Scientist: The target is adenine phosphoribosyltransferase: MSRERLRAVRDRVRSFPDFPVPGVLFRDISPLLKDPVAFKALIDLLEDHLRASFPKVDVIAGLDSRGFLIGPPLAQRLGVGFVLIRKKGKLPGPTESISYALEYGKAELEIQSDAVEAGQKVVVVDDLLATGGTMCAACKLLARLKADILECLVVIELKGLRGAAKLEAIPFHSLLQYD

The starting minibinder is: DRFAEKARDYQALLEEFLRKKDDLDSDDAFILIQMGRAIRRLRRRVRARGDDSEENRELMERIRELLRMLREIGEHN

The predicted pose of the binder on its target:
């Protein structure tokens, strides 16, 4: 993986202390998305990783809401489709849904019943992994549709929250790691 | 005291979360987890200060109460 491209991506992640509340250090990817060189480098790195890791990817699934910023460009590069996993109540038609208790609150996610077919090879994408609860719920939802989940893929991992462990046997990859 | 100000800010925020705990979502969960880390850092810094004053003992008790509030929020979900 190119060290120069990774550095270009890292240099465009901005940090805001005490946002949205005191004591939180917010990792802001807006400068990354706005810079066409850095944004291209980001999608190139994700594409290269997937092509090196998996002989076939059938579909990219993105998590509400910032996975929707990463997933479509990546799907386009791979020549595959993109599907939405949304907060419950935001998708039309027949849906599958899951309510899953987190340490605080719930994840309530849904996917359209025809979003994936049984056996399709899916990569699940989001911008950031924190505790892994939302990603874990998304994976359970895809498993109900009989998808073959190849990997959960994020731009930023907050390693101190140990979210990757919540994904159990499902492979996980992150481009940038923070504590 | 800057530490005491932070503790008061956390208390106001946690009281807000206690009022909405049946309606917490994944964004709220992320905030609460990160706030818990910040409160535990605050506890470590106040302890490391080594101050035996009555004000510092009161601050440490307030920090303990903040951590109890976090547990209460988690137990209802």
């Amino acid at each position: 993986m190119s060290r120069e491209r990774l550095r270009a991506v890292r240099d465009r992640v901005r940090s805001f202390p005490d946002f949205p509340v005191p004591g939180v250090l917010f990792r802001d990817i807006s400068p990354l998305l706005k810079d066409p060189v850095a944004f291209k480098a980001l999608i190139d790195l994700l594409e290269d990783h997937l092509r090196a890791s998996f002989p076939k990817v059938d579909v990219i699934a993105g998590l509400d809401s910032r996975g929707f910023l990463i997933g479509p460009p990546l799907a386009q590069r791979l020549g595959v489709g993109f599907v939405l996993i949304r907060k419950k109540g935001k998708l039309p038609g027949p849906t599958e849904s899951i309510s899953y208790a987190l340490e605080y609150g719930k994840a309530e996610l849904e996917i359209q019943s025809d979003a994936v077919e049984a056996g399709q090879k899916v990569v699940v994408v989001d911008d950031l992994l924190a505790t892994g609860g939302t990603m874990c719920a998304a994976c359970k939802l895809l498993a109900r549709l009989k998808a073959d989940i190849l990997e959960c893929l994020v731009v930023i991992e907050l390693k101190g929250l140990r979210g990757a462990a919540k994904l159990e046997a499902i492979p996980f990859h992150s481009l940038l790691q923070y504590d | 005291d800057r530490f005491a100000e932070k503790a008061r800010d956390y208390q106001a925020l946690l009281e807000e979360f206690l009022r909405k705990k049946d309606d917490l979502d994944s964004d709220d969960a992320f905030i609460l987890i990160q706030m818990g880390r910040a409160i535990r850092r605050l506890r470590r810094r106040v302890r490391a200060r080594g101050d035996d004053s009555e004000e510092n003992r009161e601050l440490m008790e307030r920090i303990r109460e903040l951590l109890r509030m976090l547990r209460e929020i988690g137990e209802h979900n």

Colleague: All structures and binding changes here are computed, and none is confirmed by measurement.

Scientist: Would you keep the binder's D9Q+S26K variant or drop it?

Colleague: Keep it; predicted binding improves, making it the parent sequence. The start has no reliable placement on the target. Now binder Q9, in helix 1, rests against target P22. Binder K26, in helix 2, forms salt bridges with target D126 and D127 and hydrogen-bonds to the L128 backbone. Lysine's reach and positive charge suit that acidic patch, though either edit could contribute.

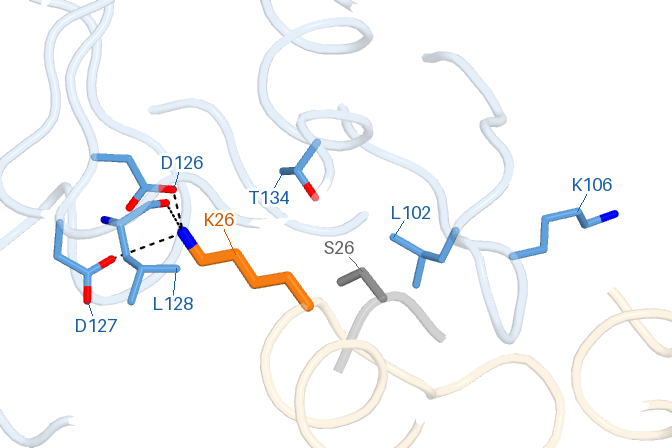
S26K is shown near target D126, D127 and L128, with the old side chain gray, the new one orange and target residues blue. Only one of the repeated predictions is pictured each time, with dashes for its possible hydrogen bonds; a bond that most other predictions lack is treated as absent in the text.

Scientist: Is the interaction likely to be reinforced by L32M+I73V?

Colleague: No, it is predicted to stay much the same, so the parent sequence stands. Methionine at helix 2 position 32 meets target Y104 as leucine does, and valine at helix 3 position 73 still grazes it. Binder I31 gains contact with target V24, while binder A29 and N77 lose target L102 and K106, respectively.

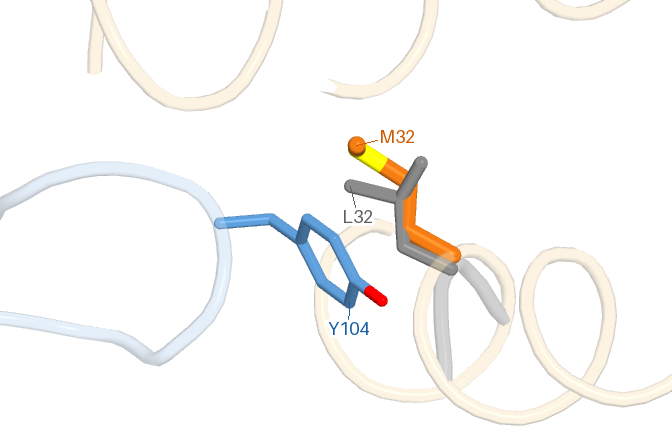
L32M is shown beside target Y104.

Scientist: Is binding enhanced by K26Q+A29I?

Colleague: No, predicted binding is greatly diminished, with no credible pose. Neutral glutamine cannot keep the salt bridges to target D126 and D127, a plausible cause. However, isoleucine also adds bulk where binder A29 meets target L102.

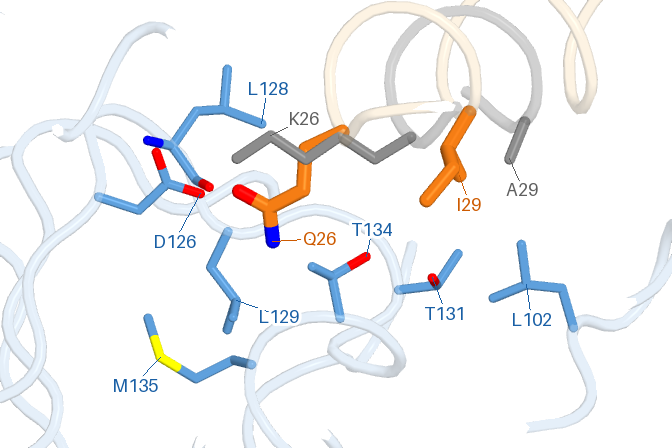
K26Q+A29I is shown with target L102, D126 and L128.

Scientist: Does Q34E+R40Q make the association less stable?

Colleague: Yes, far less stable in the prediction, and the placement becomes uncertain. In helix 2, Q34 lies against target V24 and hydrogen-bonds to the L25 backbone, while binder R40 only brushes target Y104. Glutamate lacks glutamine's hydrogen-bond donor and adds a charge, which may explain the loss.

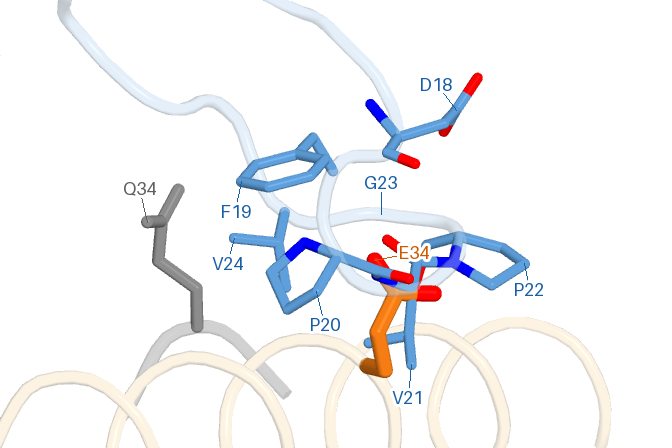
Q34E is overlaid on the earlier pose, near target P22, G23 and V24.

Scientist: Does R41V+N77F leave affinity intact?

Colleague: No, predicted affinity drops. Binder position 41 loses its faint contact with target G23. At the binder's tail, phenylalanine trades target G105 and K106 for L102, which binder A29 stops touching. The new hydrophobic contact may simply displace existing ones.

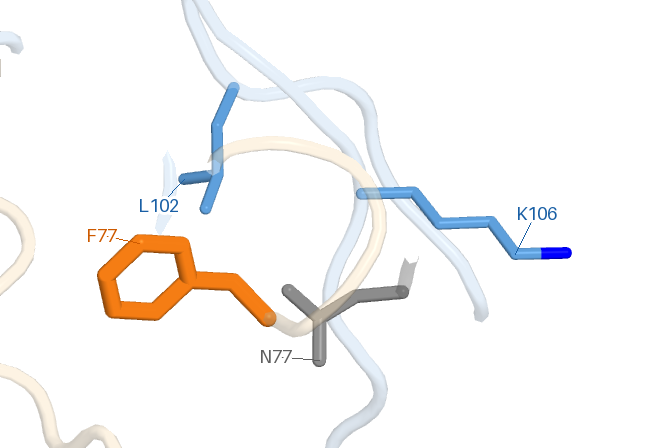
N77F is shown near target L102 and K106, with the old binder overlaid on the new pose.

Scientist: Does binding survive K26D+R37K intact?

Colleague: No, it is predicted to weaken sharply, leaving no dependable pose. Aspartate puts a negative charge where lysine pairs with target D126 and D127, so repulsion is plausible. Binder R37 only skims target G160 and L161, but its edit could matter too.

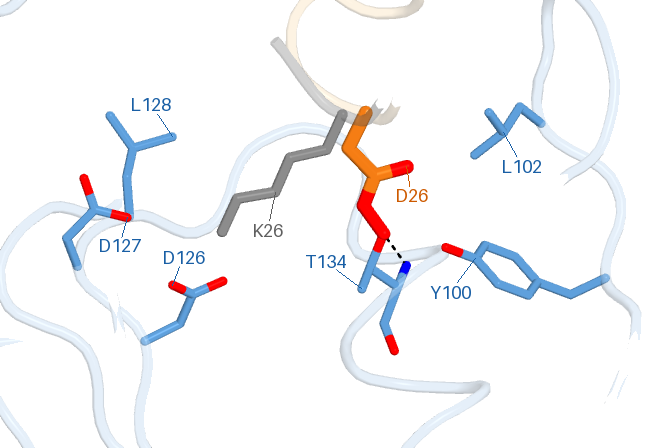
K26D is shown with target D126, D127 and L128.

Scientist: Would you keep D25I+I31V or drop it?

Colleague: Drop it; computed binding suffers badly, and the docking is unresolved. The binder's loop residue D25 lightly touches target K87 and L102, while binder I31 sits against target P20. Removing a charge near that lysine and shortening a hydrophobic contact could both cost something.

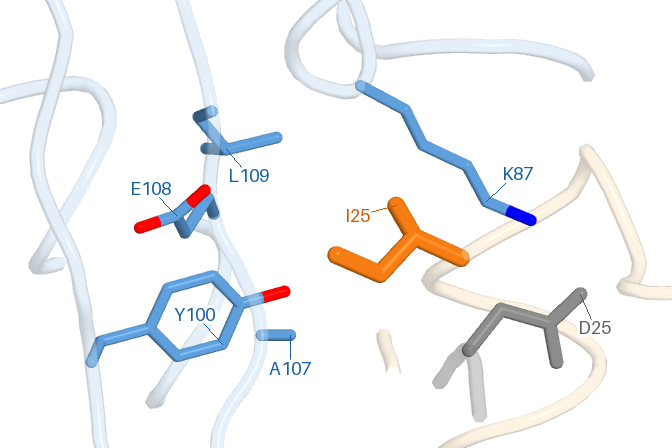
D25I is shown with target K87, Y100 and A107.

Scientist: Is the interaction likely to be reinforced by A38S+I73G?

Colleague: No, it is predicted to be left about as is, and neither edit carries forward. Binder S38 turns a glancing contact into a hydrogen bond with the target G23 backbone, while glycine at 73 has no steady partner. Binder L67 and R71 gain target Y104, and binder L70 makes a backbone hydrogen bond with target G105, which binder N77 loses. These changes may offset each other.

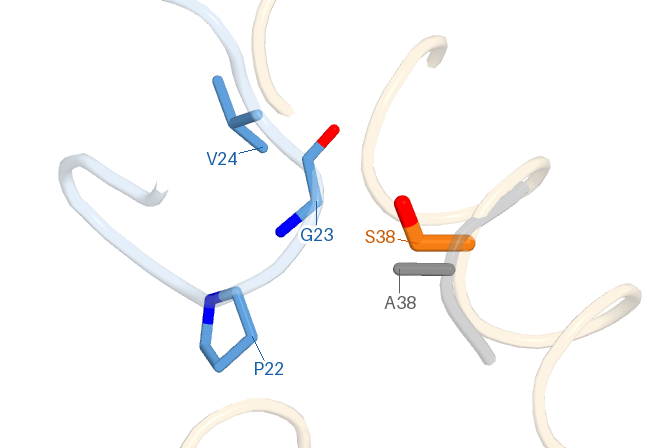
A38S is shown with target P22, G23 and V24.

Scientist: Is binding enhanced by G74R+N77D?

Colleague: Yes, predicted binding is enhanced, and this becomes the parent sequence. In helix 3, G74 hardly reaches target Y104 and G105, whereas arginine lies against Y104 and forms a salt bridge with target E103. Binder position 77 gives up target G105 and only grazes K106. Arginine's reach seems the likelier benefit, though this step doesn't isolate it.

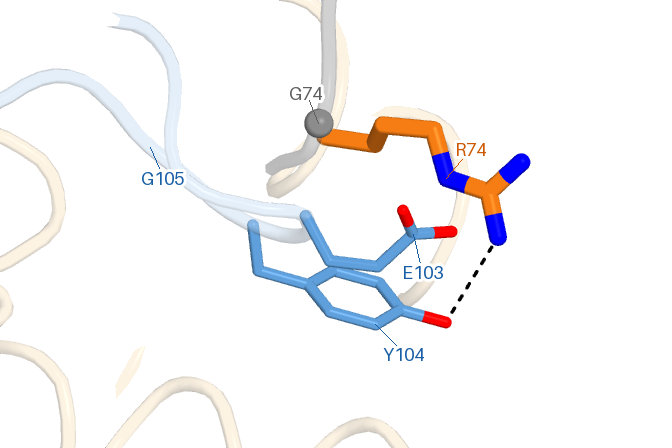
G74R is shown with target E103, Y104 and G105.

Scientist: Does L13Y+I33K make the association less stable?

Colleague: Yes, the modelled association is much less stable, with no convincing pose. Binder L13 nestles against target P20 and V21, and binder I33 against target E103 and Y104. Tyrosine may crowd the first site, and burying lysine's charge may be costly at the second, despite the nearby glutamate.

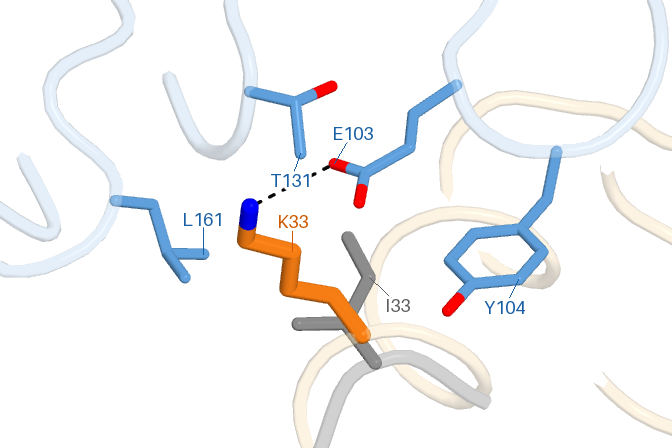
I33K is shown with target E103, Y104 and L161.

Scientist: Does A29I+F30S leave affinity intact?

Colleague: Predicted affinity actually increases, giving a new parent sequence. In helix 2, position 29 switches from target L102 to Y104, while serine retains little of phenylalanine's contact with target L158 and L161. Relative to the previous parent sequence, binder K26 gains a salt bridge to target D127 and contact with L128, though it nears the positive target R66. Since A29I also appears in the unfavorable K26Q pair, its accompanying edit seems to matter.

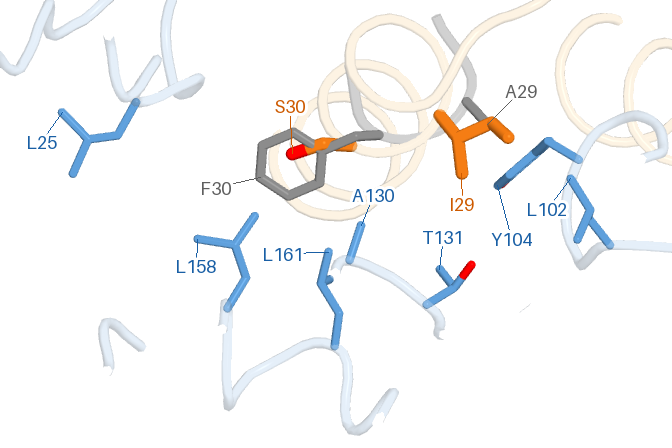
A29I+F30S is shown with target L102, Y104, L158 and L161.

Scientist: Does binding survive Y10P+R37K intact?

Colleague: No, modelled binding weakens severely, and no clear pose remains. Binder Y10 covers target V21 and P22 and hydrogen-bonds to the P22 backbone. Proline removes that ring and may distort helix 1. Binder R37 now hydrogen-bonds to the target G160 backbone, which lysine may not reproduce.

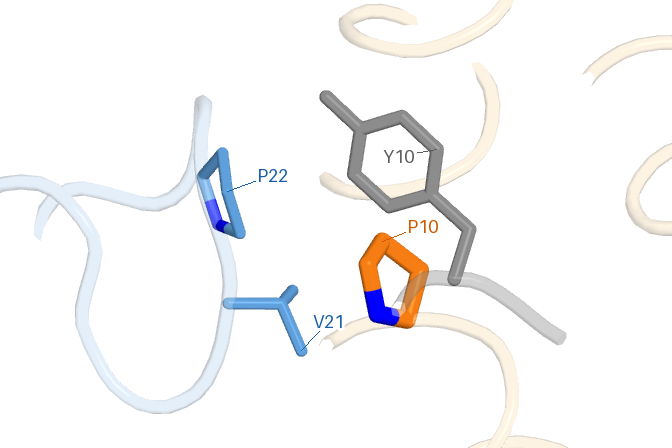
Y10P is shown with target V21 and P22.

Scientist: Would you keep D22T+R74Q or drop it?

Colleague: Drop it; predicted binding suffers greatly, without a trustworthy pose. In this parent sequence, binder R74 leans on target Y104 but no longer bridges to E103, and the binder's loop residue D22 has no steady partner. Reduced tyrosine contact or an altered loop could be responsible.

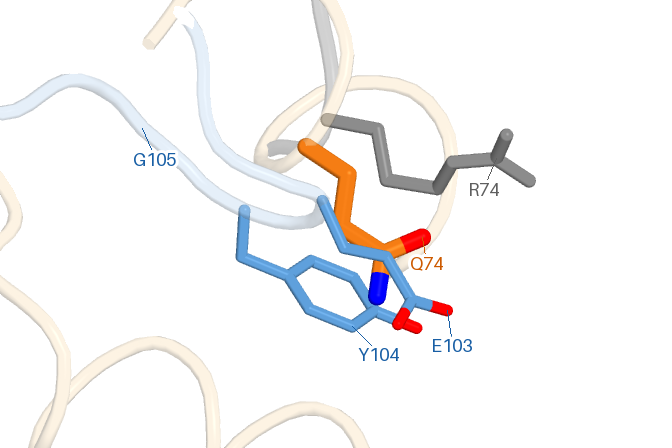
R74Q is overlaid on the earlier pose, near target E103, Y104 and G105.

Scientist: Is the interaction likely to be reinforced by K21L+R37E?

Colleague: No, it is predicted to be heavily undermined, with the placement in doubt. The binder's loop residue K21 merely brushes target G105. Glutamate at 37 cannot donate arginine's hydrogen bond to the target G160 backbone, making it the stronger suspect.

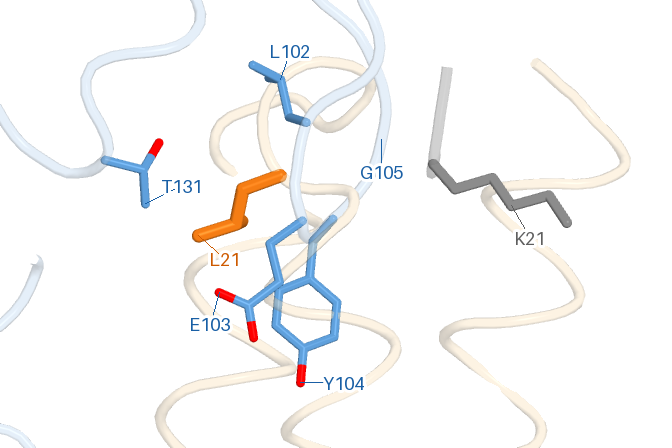
K21L is overlaid on the earlier pose, near target E103, Y104 and G105.

Scientist: Is binding enhanced by D22P+I73V?

Colleague: No, computed binding is sharply diminished, with no reliable pose. Binder I73 now rests on target Y104, and valine may reach it less well. Yet I73V is tolerated alongside L32M in an earlier sequence, so proline's constraint on the loop may matter more. The contacts alone don't settle it.

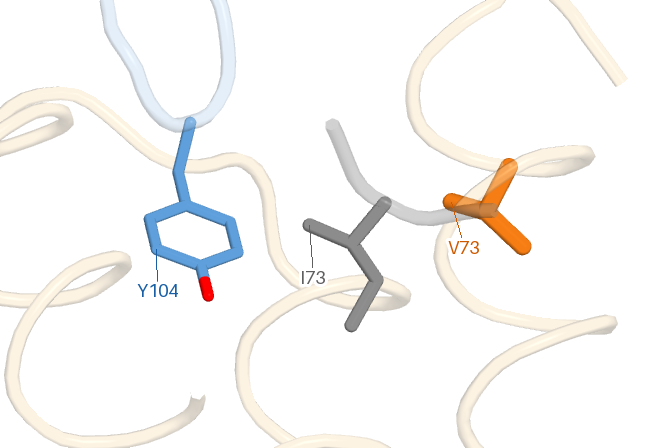
I73V is overlaid on the earlier pose, beside target Y104.

Scientist: Does K21Q+Q34V make the association less stable?

Colleague: Yes, predicted stability falls steeply, and the docking becomes uncertain. Binder K21 has little contact to lose, but valine's side chain cannot replace binder Q34's hydrogen bond to the target L25 backbone. That fits the Q34E result, although neither edit occurs alone.

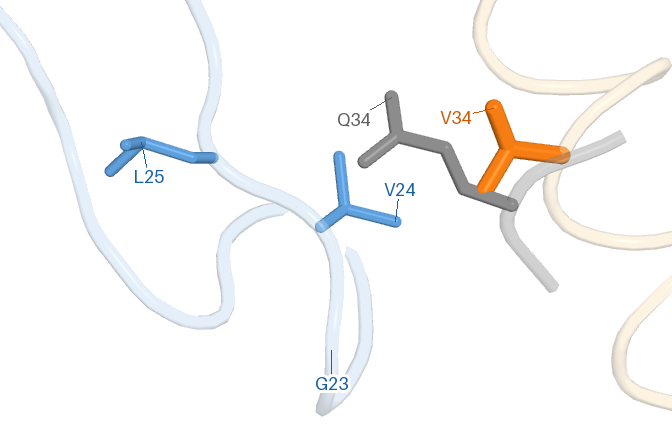
Q34V is shown with target G23, V24 and L25.

Scientist: Does S30I+D77N leave affinity intact?

Colleague: Predicted affinity actually rises, and both edits are kept. Binder I30 fits against target A130 and L158, a hydrophobic area where serine makes little contact. The restored binder N77 meets target G105, whereas aspartate has no steady partner. Binder K26 also loses its close approach to target R66, possibly easing repulsion, while binder I31 loses target V24.

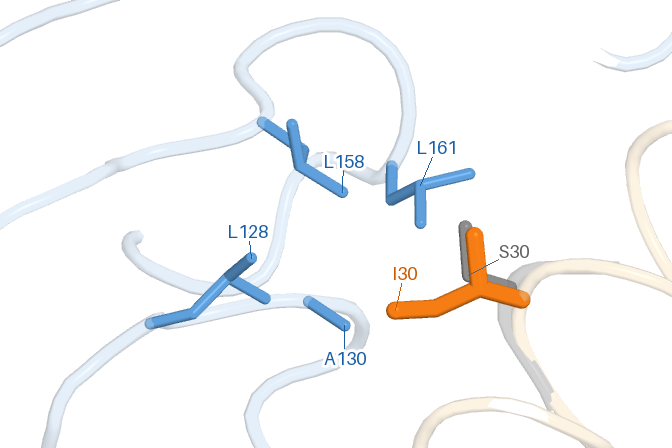
S30I is shown with target A130, L158 and L161.

Scientist: Which design is best overall?

Colleague: The one carrying D9Q+S26K+A29I+F30I+G74R, with a confidently modelled interface and far better predicted binding than the start: DRFAEKARQYQALLEEFLRKKDDLDKDDIIILIQMGRAIRRLRRRVRARGDDSEENRELMERIRELLRMLREIREHN

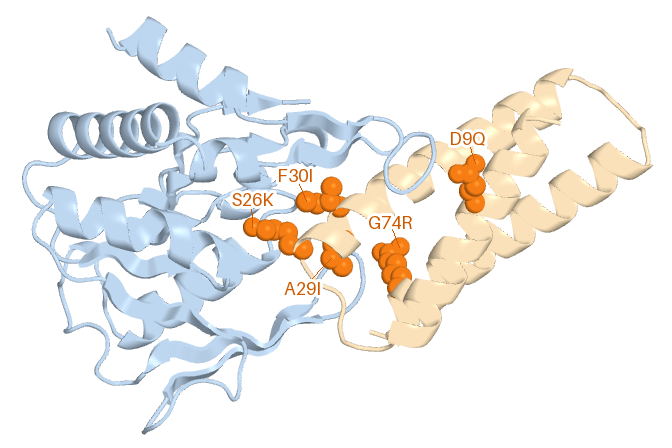
The final complex shows the target in pale blue, the binder in pale orange and side chains differing from the start as orange spheres.

Scientist: What does this target want from a binder?

Colleague: The predictions favor polar anchors along helix 2: lysine at 26 for target D126 and D127, glutamine at 34 for the target L25 backbone, and arginine at 37 for the target G160 backbone. Binder D27 also pairs with target R66, though no step tests it.

Around these, they favor hydrophobic contact. Binder Y10 and L13 cover the target's P20 to P22 loop, binder I31 meets target P20 and F26, and binder I30 meets target A130 and L158. Binder I29, L32, I33, L70, I73 and the long R74 side chain surround target Y104.

Because the edits come in pairs, individual roles are inferred. Still, the predictions argue against removing the positive charge at binder position 26, replacing the hydrogen-bonding residues at 34 and 37, adding charge at 33 together with bulk at 13, or putting proline at 10 or 22.